Biochemist: A tyrosine sits on a strand of our target, a transcriptional regulator from Caldisphaera, at a site it shares with several charged side chains. The binder facing it is a nanobody, and both chains are numbered sequentially, without an antibody numbering scheme.

The target sequence: MSTIIKDILVYFEEQGPMSPGDVAQKLNVPRYKVLATIQCLSELGFLESLYSRGSYKIYQISLLGKNALERLKSEESLRDILEESLMNENLLKNNEKGKAEA

The starting nanobody: EVQLLESGGGLVQPGGSLRLSCAASGRTVSSLHMAWFRQAPGKERELVSEIQRDGDTDYADSVKGRFTISRDNSKNTLYLQMNSLKPEDTAVYYCNALDLSKSGIGEYWGQGTLVTVSS

Predicted starting complex, target first:
Amino acid sequence: MSTIIKDILVYFEEQGPMSPGDVAQKLNVPRYKVLATIQCLSELGFLESLYSRGSYKIYQISLLGKNALERLKSEESLRDILEESLMNENLLKNNEKGKAEA
Amino acid sequence: EVQLLESGGGLVQPGGSLRLSCAASGRTVSSLHMAWFRQAPGKERELVSEIQRDGDTDYADSVKGRFTISRDNSKNTLYLQMNSLKPEDTAVYYCNALDLSKSGIGEYWGQGTLVTVSS
């Protein structure tokens, strides 16, 4: 069974740039779930903001996001991918804090 | 290629109403993120209202409650209903479309239609 995160990444790879509303409409998933998921994927670097206009942003899949999608297609655990990405983000924050202290 | 053709501008008294139209070709209006911009003399072009492909709409604070963006898929036309017009609404109004595809973002503009609000 596909997850909403995998489905969103597949859709971005297939369709190119999209807004959260585009994703919600296409996948027939409640808008609030899609918005939360896209924000998370963007913060993890799997999606990147390409264009802002008015109240919405247009996103595209990043290179990191394409890599995550290929790992998901190869049956790698979504949990492991997300936790690895969260750990890397924490390491970046710790590195910048340690850099300032050194 | 998307082409946009505005109409409906003119001279109107304060408090009056106008409806602008933007006829689109090349793509359906429901497949585009569309917007109205305006540019007053000596000012930067500014976003007035937008409608996303999914139908979600938004408005600049200065026009909320007075202007309504809409589209008619059967006529492939975007509209801006402008009510309670004020002299500060005087500007050239432009139709704008973003065409999102695998090849990226295409941005298209109409030629503009002049709206003058004066007594």
């Amino acid at each position: 069974m596909s997850t909403i995160i995998k489905d969103i990444l597949v859709y971005f790879e297939e369709q190119g740039p999209m807004s959260p509303g585009d994703v919600a409409q296409k996948l027939n998933v409640p808008r609030y779930k899609v918005l939360a998921t896209i924000q998370c994927l963007s913060e993890l670097g799997f999606l990147e903001s390409l264009y802002s206009r008015g109240s919405y942003k247009i996103y595209q899949i990043s290179l990191l996001g394409k890599n995550a999608l290929e790992r998901l297609k190869s049956e790698e655990s979504l949990r492991d991918i997300l936790e690895e990405s969260l750990m890397n983000e924490n390491l970046l924050k710790n590195n910048e804090k340690g850099k300032a202290e050194a | 290629e998307v082409q946009l053709l505005e109409s409906g501008g003119g001279l109107v008294q304060p408090g009056g109403s106008l409806r602008l139209s933007c006829a689109a070709s090349g793509r359906t209006v429901s497949s585009l993120h569309m917007a109205w911009f305006r540019q007053a003399p000596g000012k930067e072009r500014e976003l007035v209202s937008e409608i996303q492909r999914d139908g979600d709409t938004d408005y600049a604070d200065s026009v909320k409650g007075r202007f309504t963006i809409s589209r008619d898929n059967s006529k492939n036309t975007l509209y801006l209903q402008m009510n309670s017009l004020k002299p500060e609404d005087t500007a050239v109004y432009y139709c704008n479309a973003l065409d999102l595809s695998k090849s990226g973002i295409g941005e298209y503009w109409g030629q503009g239609t002049l709206v003058t609000v004066s007594s």

What kind of evidence do we have?

Structural biologist: Every structure and outcome is computed, and no binding has been measured. Each candidate is built on the running best and compared with it. Substitutions always refer to the binder, and your tyrosine is the target's Y56.

Biochemist: Take E50T, in CDR2. The glutamate forms a salt bridge with target R53, hydrogen-bonds to the backbone of target S55 and rests against Y56.

Structural biologist: The modelled interaction gets stronger, and this becomes the running best. Threonine keeps only the Y56 contact, and binder N96 loses its bond to target R53. However, binder A35 and F37 now meet Y56, and H33 gains a backbone hydrogen bond to it. The shorter side chain probably lets the ring settle into the nanobody's face.

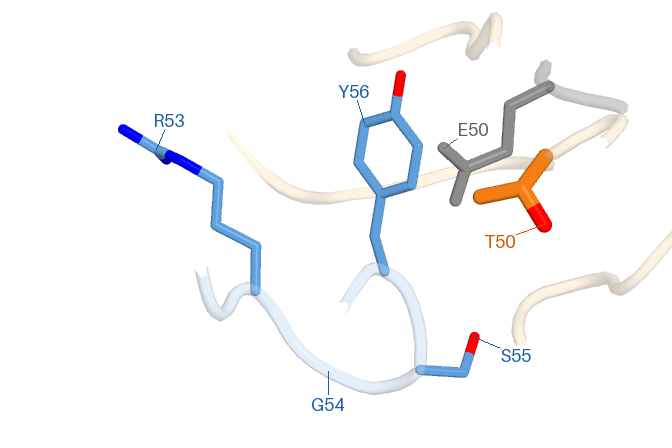
E50T is shown with the old side chain in gray, the new one in orange, and target R53, G54, S55 and Y56 in blue. Throughout, dashed lines are the polar contacts of just the one model drawn; only those that persist from model to model count as bonds in the text.

Biochemist: What about H33V/D56E? H33, in CDR1, hydrogen-bonds to target D22 and lies against target Y56, while D56 in CDR2 pairs with target R31.

Structural biologist: That candidate is inferior by the score. Valine keeps the Y56 contacts but has no polar group for D22, and the longer glutamate touches R31 without a salt bridge. Either loss could be responsible.

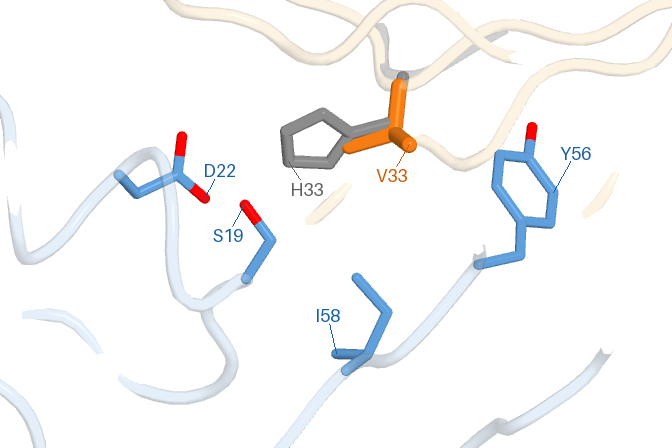
H33V is shown with target S19, D22, Y56 and I58.

Biochemist: A35I/N96L changes two residues beside target Y56. A35 in CDR1 touches it, and N96 in CDR3 hydrogen-bonds to it.

Structural biologist: The pair is predicted to weaken binding. Isoleucine still meets Y56, but leucine loses the bond and only grazes target Y51. The binder's framework residues F37 and L47 also lose Y56, so added bulk may be displacing the ring.

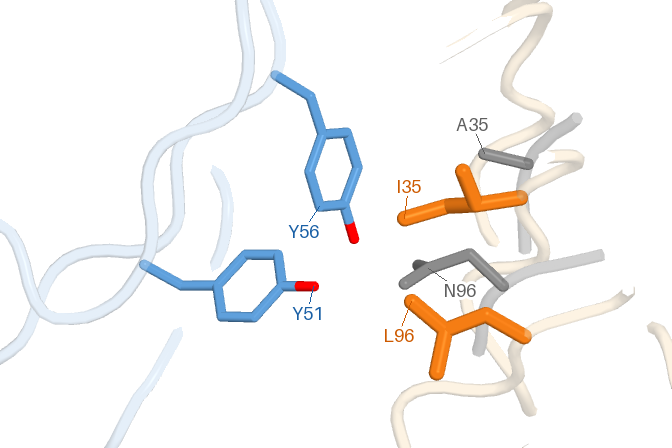
A35I/N96L is shown with target Y51 and Y56.

Biochemist: And G104L/E107S, in CDR3? The glycine brushes target P17, and the glutamate lies against target Y51 and hydrogen-bonds to it.

Structural biologist: It scores far below the running best, and the prediction finds no reliable placement for the nanobody. Serine may be too short to reach Y51, or the loop may need glycine's flexibility.

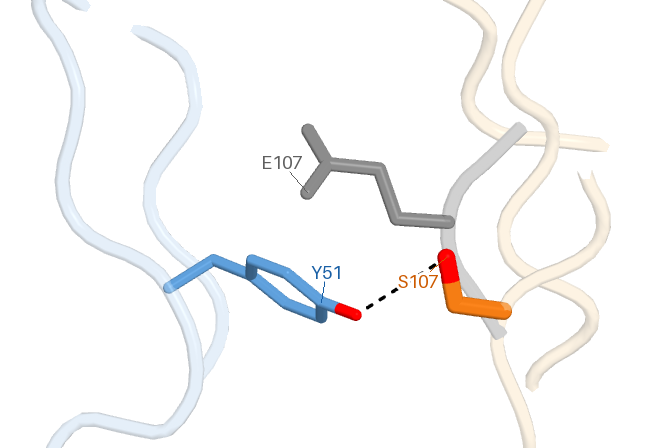
E107S is shown with target Y51.

Biochemist: I105G alters a CDR3 side chain that rests on target L50, Y51 and I58. How does it fare?

Structural biologist: It is predicted to destabilize the complex severely, leaving the binding mode uncertain. Glycine offers nothing to cover that hydrophobic patch and may also loosen the loop.

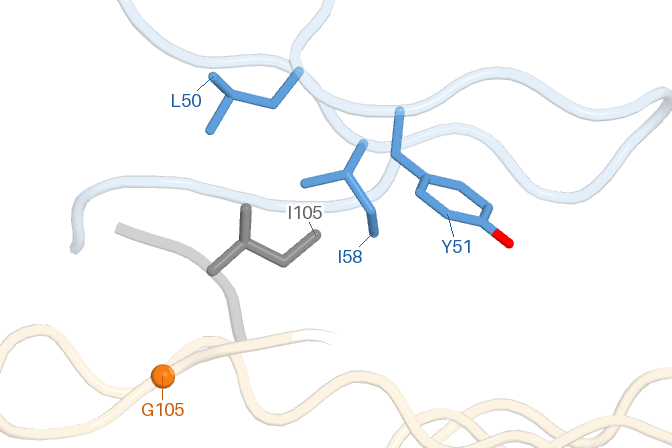
I105G, laid onto the earlier design's pose, is shown with target L50, Y51 and I58.

Biochemist: Consider A35T/R53V. The alanine contacts target Y56, and the binder's own R53, in CDR2, forms a salt bridge with target D22.

Structural biologist: This is far inferior by the score, again without a trustworthy pose. Valine cannot pair with D22, a plausible cause, although threonine could also crowd Y56.

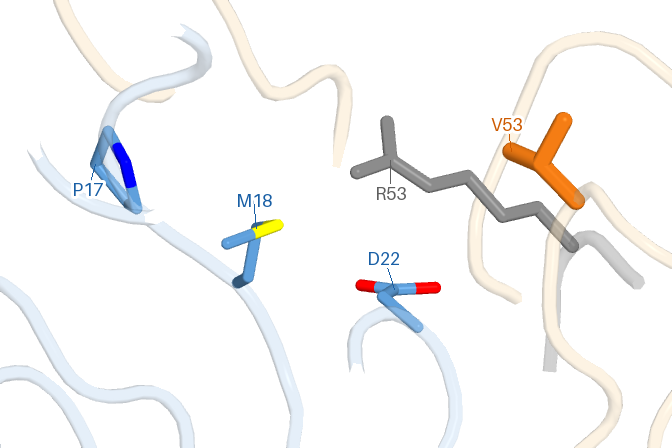
R53V is shown with target P17, M18 and D22.

Biochemist: What does K102R do? That CDR3 lysine skims the target from E14 to P17.

Structural biologist: The score is essentially unchanged, so lysine stays. Arginine hydrogen-bonds to the backbone of E14, but an exposed bond at the rim probably gains little over bonding to water.

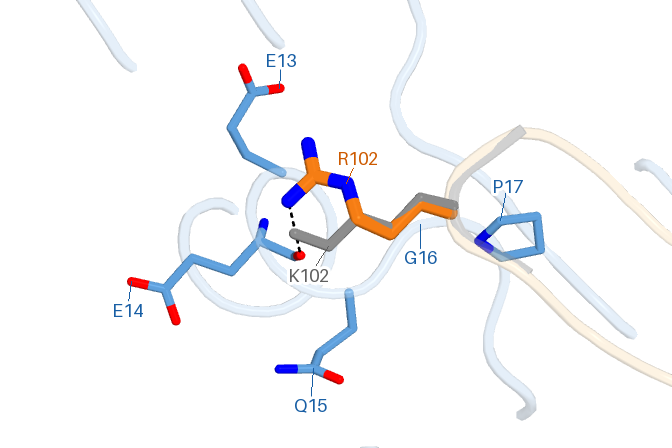
K102R is shown with target E13 through P17.

Biochemist: In D58E/I105W, both side chains grow. D58, in CDR2, hydrogen-bonds to target S55, and I105 covers target L50, Y51 and I58.

Structural biologist: It scores level with the running best and is not kept. Glutamate preserves the S55 bond, while tryptophan holds L50 and Y51 but gives up I58. The patch seems to accept a large ring, though opposing effects could be cancelling.

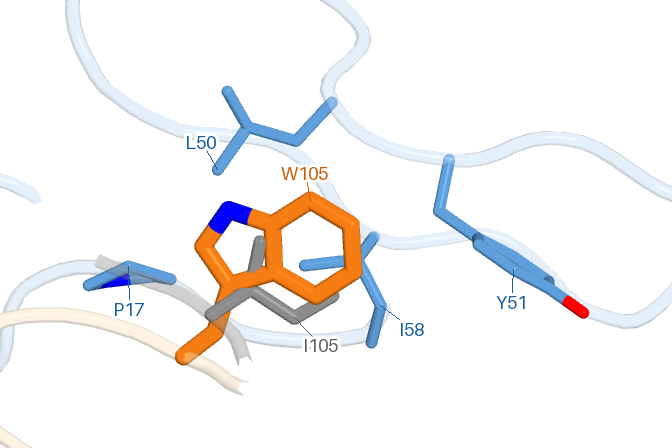
I105W is shown with target P17, L50, Y51 and I58.

Biochemist: S101Y/I105Y puts two tyrosines in CDR3. The serine only grazes target P17, and the isoleucine sits on that same patch.

Structural biologist: The pair is predicted to strengthen binding, and both are carried forward. Y101 still only grazes P17, and Y105 meets target L50 and Y51 without I58. These contacts don't explain the gain, and neither substitution can claim it alone.

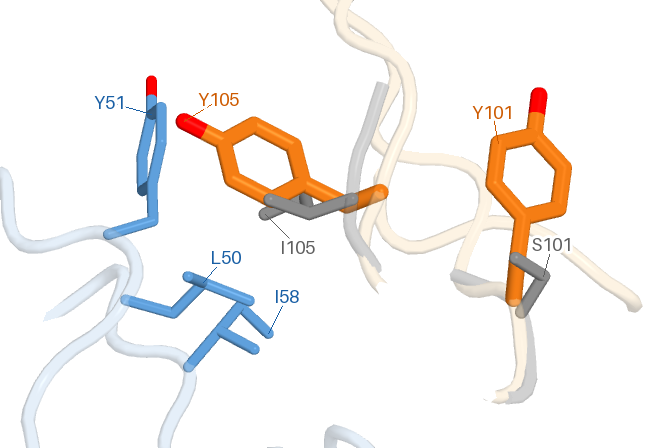
S101Y/I105Y is shown with target L50, Y51 and I58.

Biochemist: How about L98V/K102H, also in CDR3? The leucine nestles against target Y51, Y56 and I58, and the lysine now hydrogen-bonds to the backbone of target E14.

Structural biologist: The modelled interaction gets much weaker. Valine falls short of I58, and histidine loses the E14 bond. Binder H33 and F37 lose contacts with Y56, and binder Q52 loses target S19. Despite some new contacts, including a salt bridge from binder E107 to target R53, the interface seems to shift into a poorer fit.

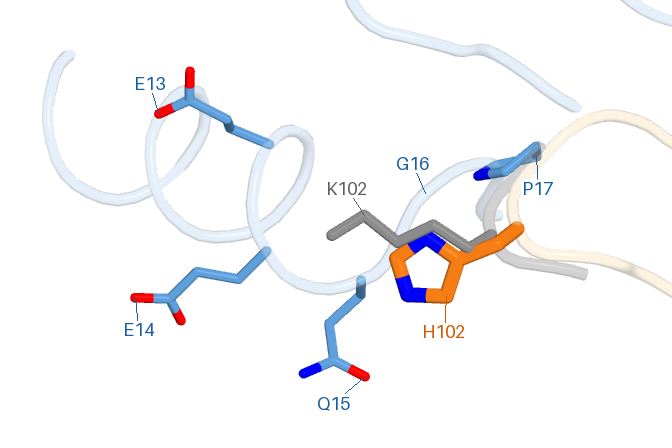
K102H is shown with target E13 through P17.

Biochemist: Then Y101S/G104E? Both old residues lightly touch target P17, and the glycine also brushes target L50.

Structural biologist: The candidate scores well below the running best. Serine still grazes P17, while glutamate finds no lasting partner. Both candidates replacing G104 fare badly, which suggests the loop needs glycine, but each includes another change.

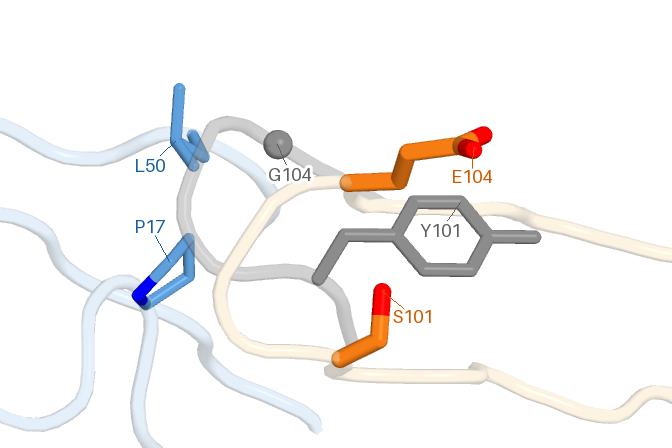
Y101S/G104E is shown with target P17 and L50.

Biochemist: R53N/N96V replaces the arginine paired with target D22 and the asparagine bonded to target Y56.

Structural biologist: It is predicted to weaken binding greatly, and no dependable pose emerges. Asparagine lacks the charge for the salt bridge, and valine's side chain cannot hydrogen-bond. Both losses may contribute.

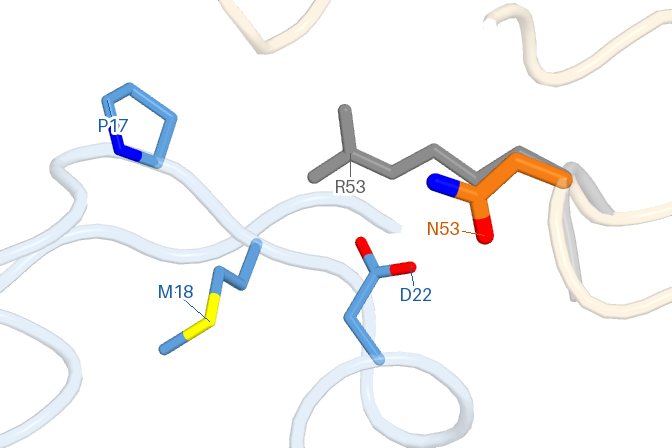
R53N, laid onto the earlier design's pose, is shown with target P17, M18 and D22.

Biochemist: What happens with Q52E/Y105I? Q52, in CDR2, hydrogen-bonds to target S19, and Y105 rests on target L50 and Y51.

Structural biologist: This is superior by the score and becomes the running best. Glutamate keeps the S19 bond and adds a salt bridge to target R31, already flanked by binder D54 and D56. The restored isoleucine covers target P17, L50 and Y51. A nearly same-shaped side chain gaining a complementary charge is an appealing explanation, but the isoleucine may share the credit.

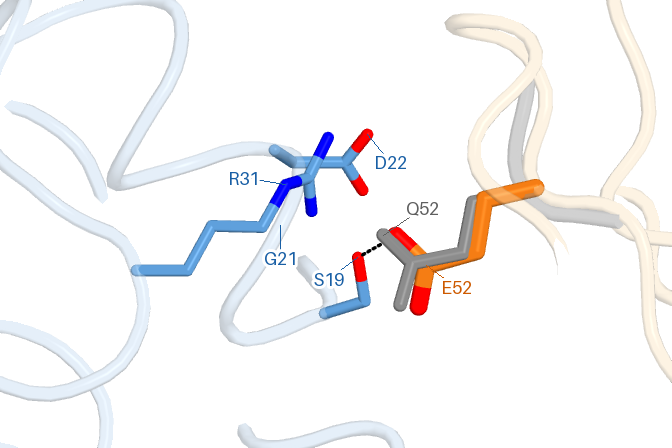
Q52E is shown with target S19, G21, D22 and R31.

Biochemist: L98I swaps one isomer for another against target Y51, Y56 and I58. Does it matter?

Structural biologist: It is predicted to destabilize the complex. Isoleucine touches the same residues, so the contacts offer no explanation. Like valine, it branches close to the backbone, which may fit less well here.

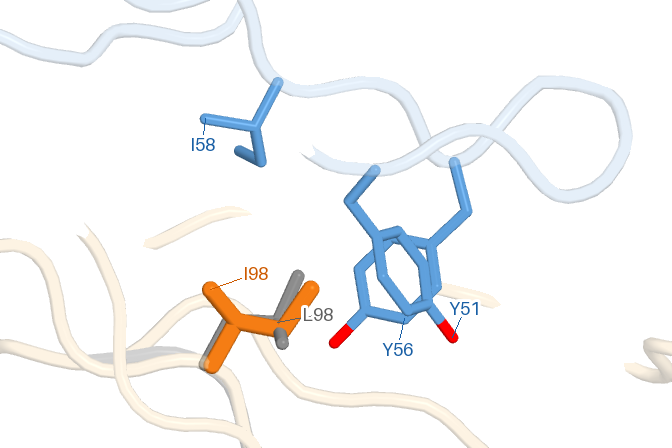
L98I is shown with target Y51, Y56 and I58.

Biochemist: And T50N/N96S? Both old residues lie against target Y56, with N96 also hydrogen-bonded to it.

Structural biologist: The modelled interaction gets weaker. N50 still touches Y56, but S96 loses it and only brushes target Y51. Every candidate replacing N96 does worse, consistent with a useful hydrogen bond, though none changes it alone.

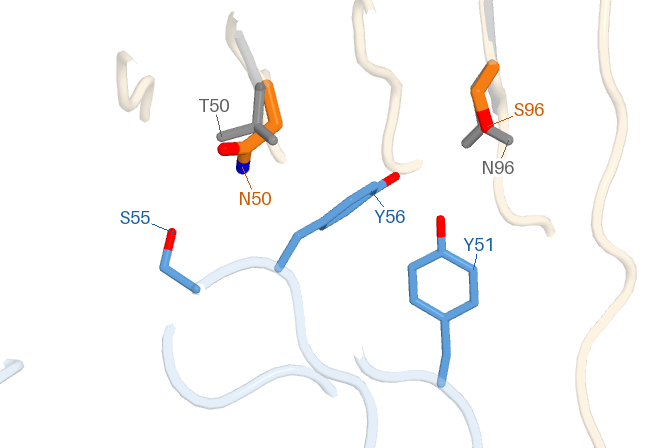
T50N/N96S is shown with target Y51, S55 and Y56.

Biochemist: E107D keeps the charge but shortens the side chain that lies along target Y51 and bonds to it.

Structural biologist: It scores below the running best. Aspartate loses the hydrogen bond and hardly reaches Y51. Length therefore appears to matter, which also fits the earlier candidate with serine here.

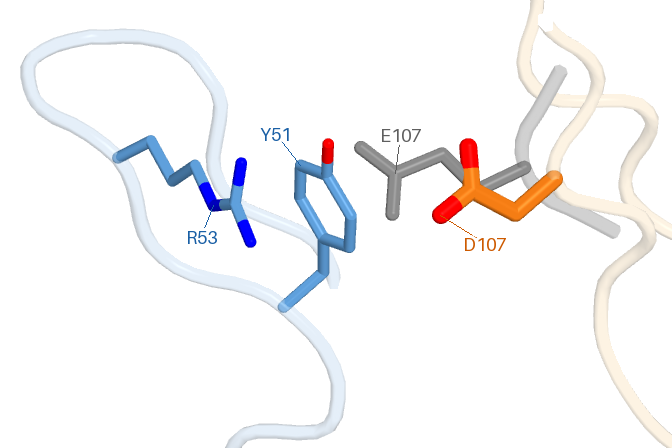
E107D is shown with target Y51 and R53.

Biochemist: What about T50E, returning glutamate where threonine touches target Y56?

Structural biologist: That is predicted to weaken binding sharply. The salt bridge to target R53 returns, as does binder N96's bond to that arginine. But binder H33 loses its hydrogen bonds to target D22 and Y56, and both A35 and position 50 lose Y56. Seating the tyrosine appears to be worth more than the charge pair.

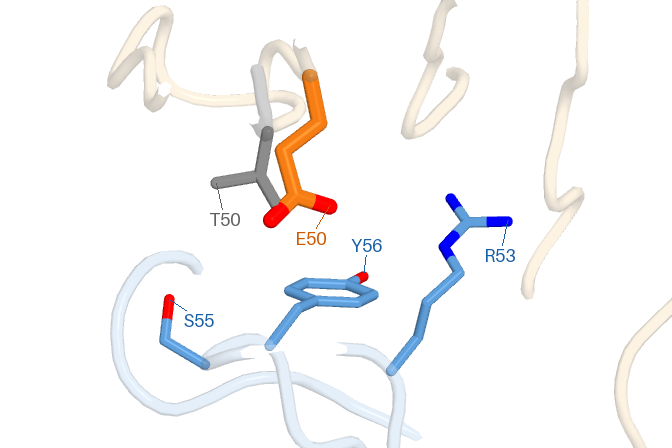
T50E is shown with target R53, S55 and Y56.

Biochemist: Which design comes out on top?

Structural biologist: The one carrying E50T/Q52E/S101Y, with isoleucine back at 105. It scores far above the start, and its interface is confidently predicted.

Its sequence: EVQLLESGGGLVQPGGSLRLSCAASGRTVSSLHMAWFRQAPGKERELVSTIERDGDTDYADSVKGRFTISRDNSKNTLYLQMNSLKPEDTAVYYCNALDLYKSGIGEYWGQGTLVTVSS

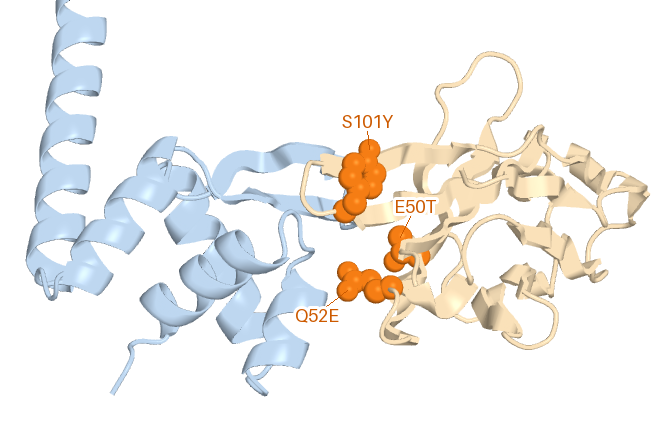
The whole final complex is shown with the target in pale blue, the binder in pale orange and side chains that differ from the start as orange spheres.

Biochemist: So what does this target want from a binder?

Structural biologist: The predictions favor a snug seat for target Y56, lined by binder A35, F37, L47 and T50, with hydrogen bonds from H33 and N96. They favor hydrophobic cover for the target's strands, with leucine at binder 98, L100 against target I58, and isoleucine or an aromatic ring at 105. Binder 107 needs glutamate's reach to target Y51.

Around this core, the favored design matches charges. Binder E52, D54 and D56 surround target R31, while binder R53 and H33 engage target D22. Y101 is retained, although its role is unexplained.

The predictions argue against glutamate at binder 50, isoleucine at 98, glycine at 105 and a shorter acid at 107. Less certainly, because those substitutions come in pairs, they discourage enlarging binder A35 or replacing H33, R53, N96 or G104.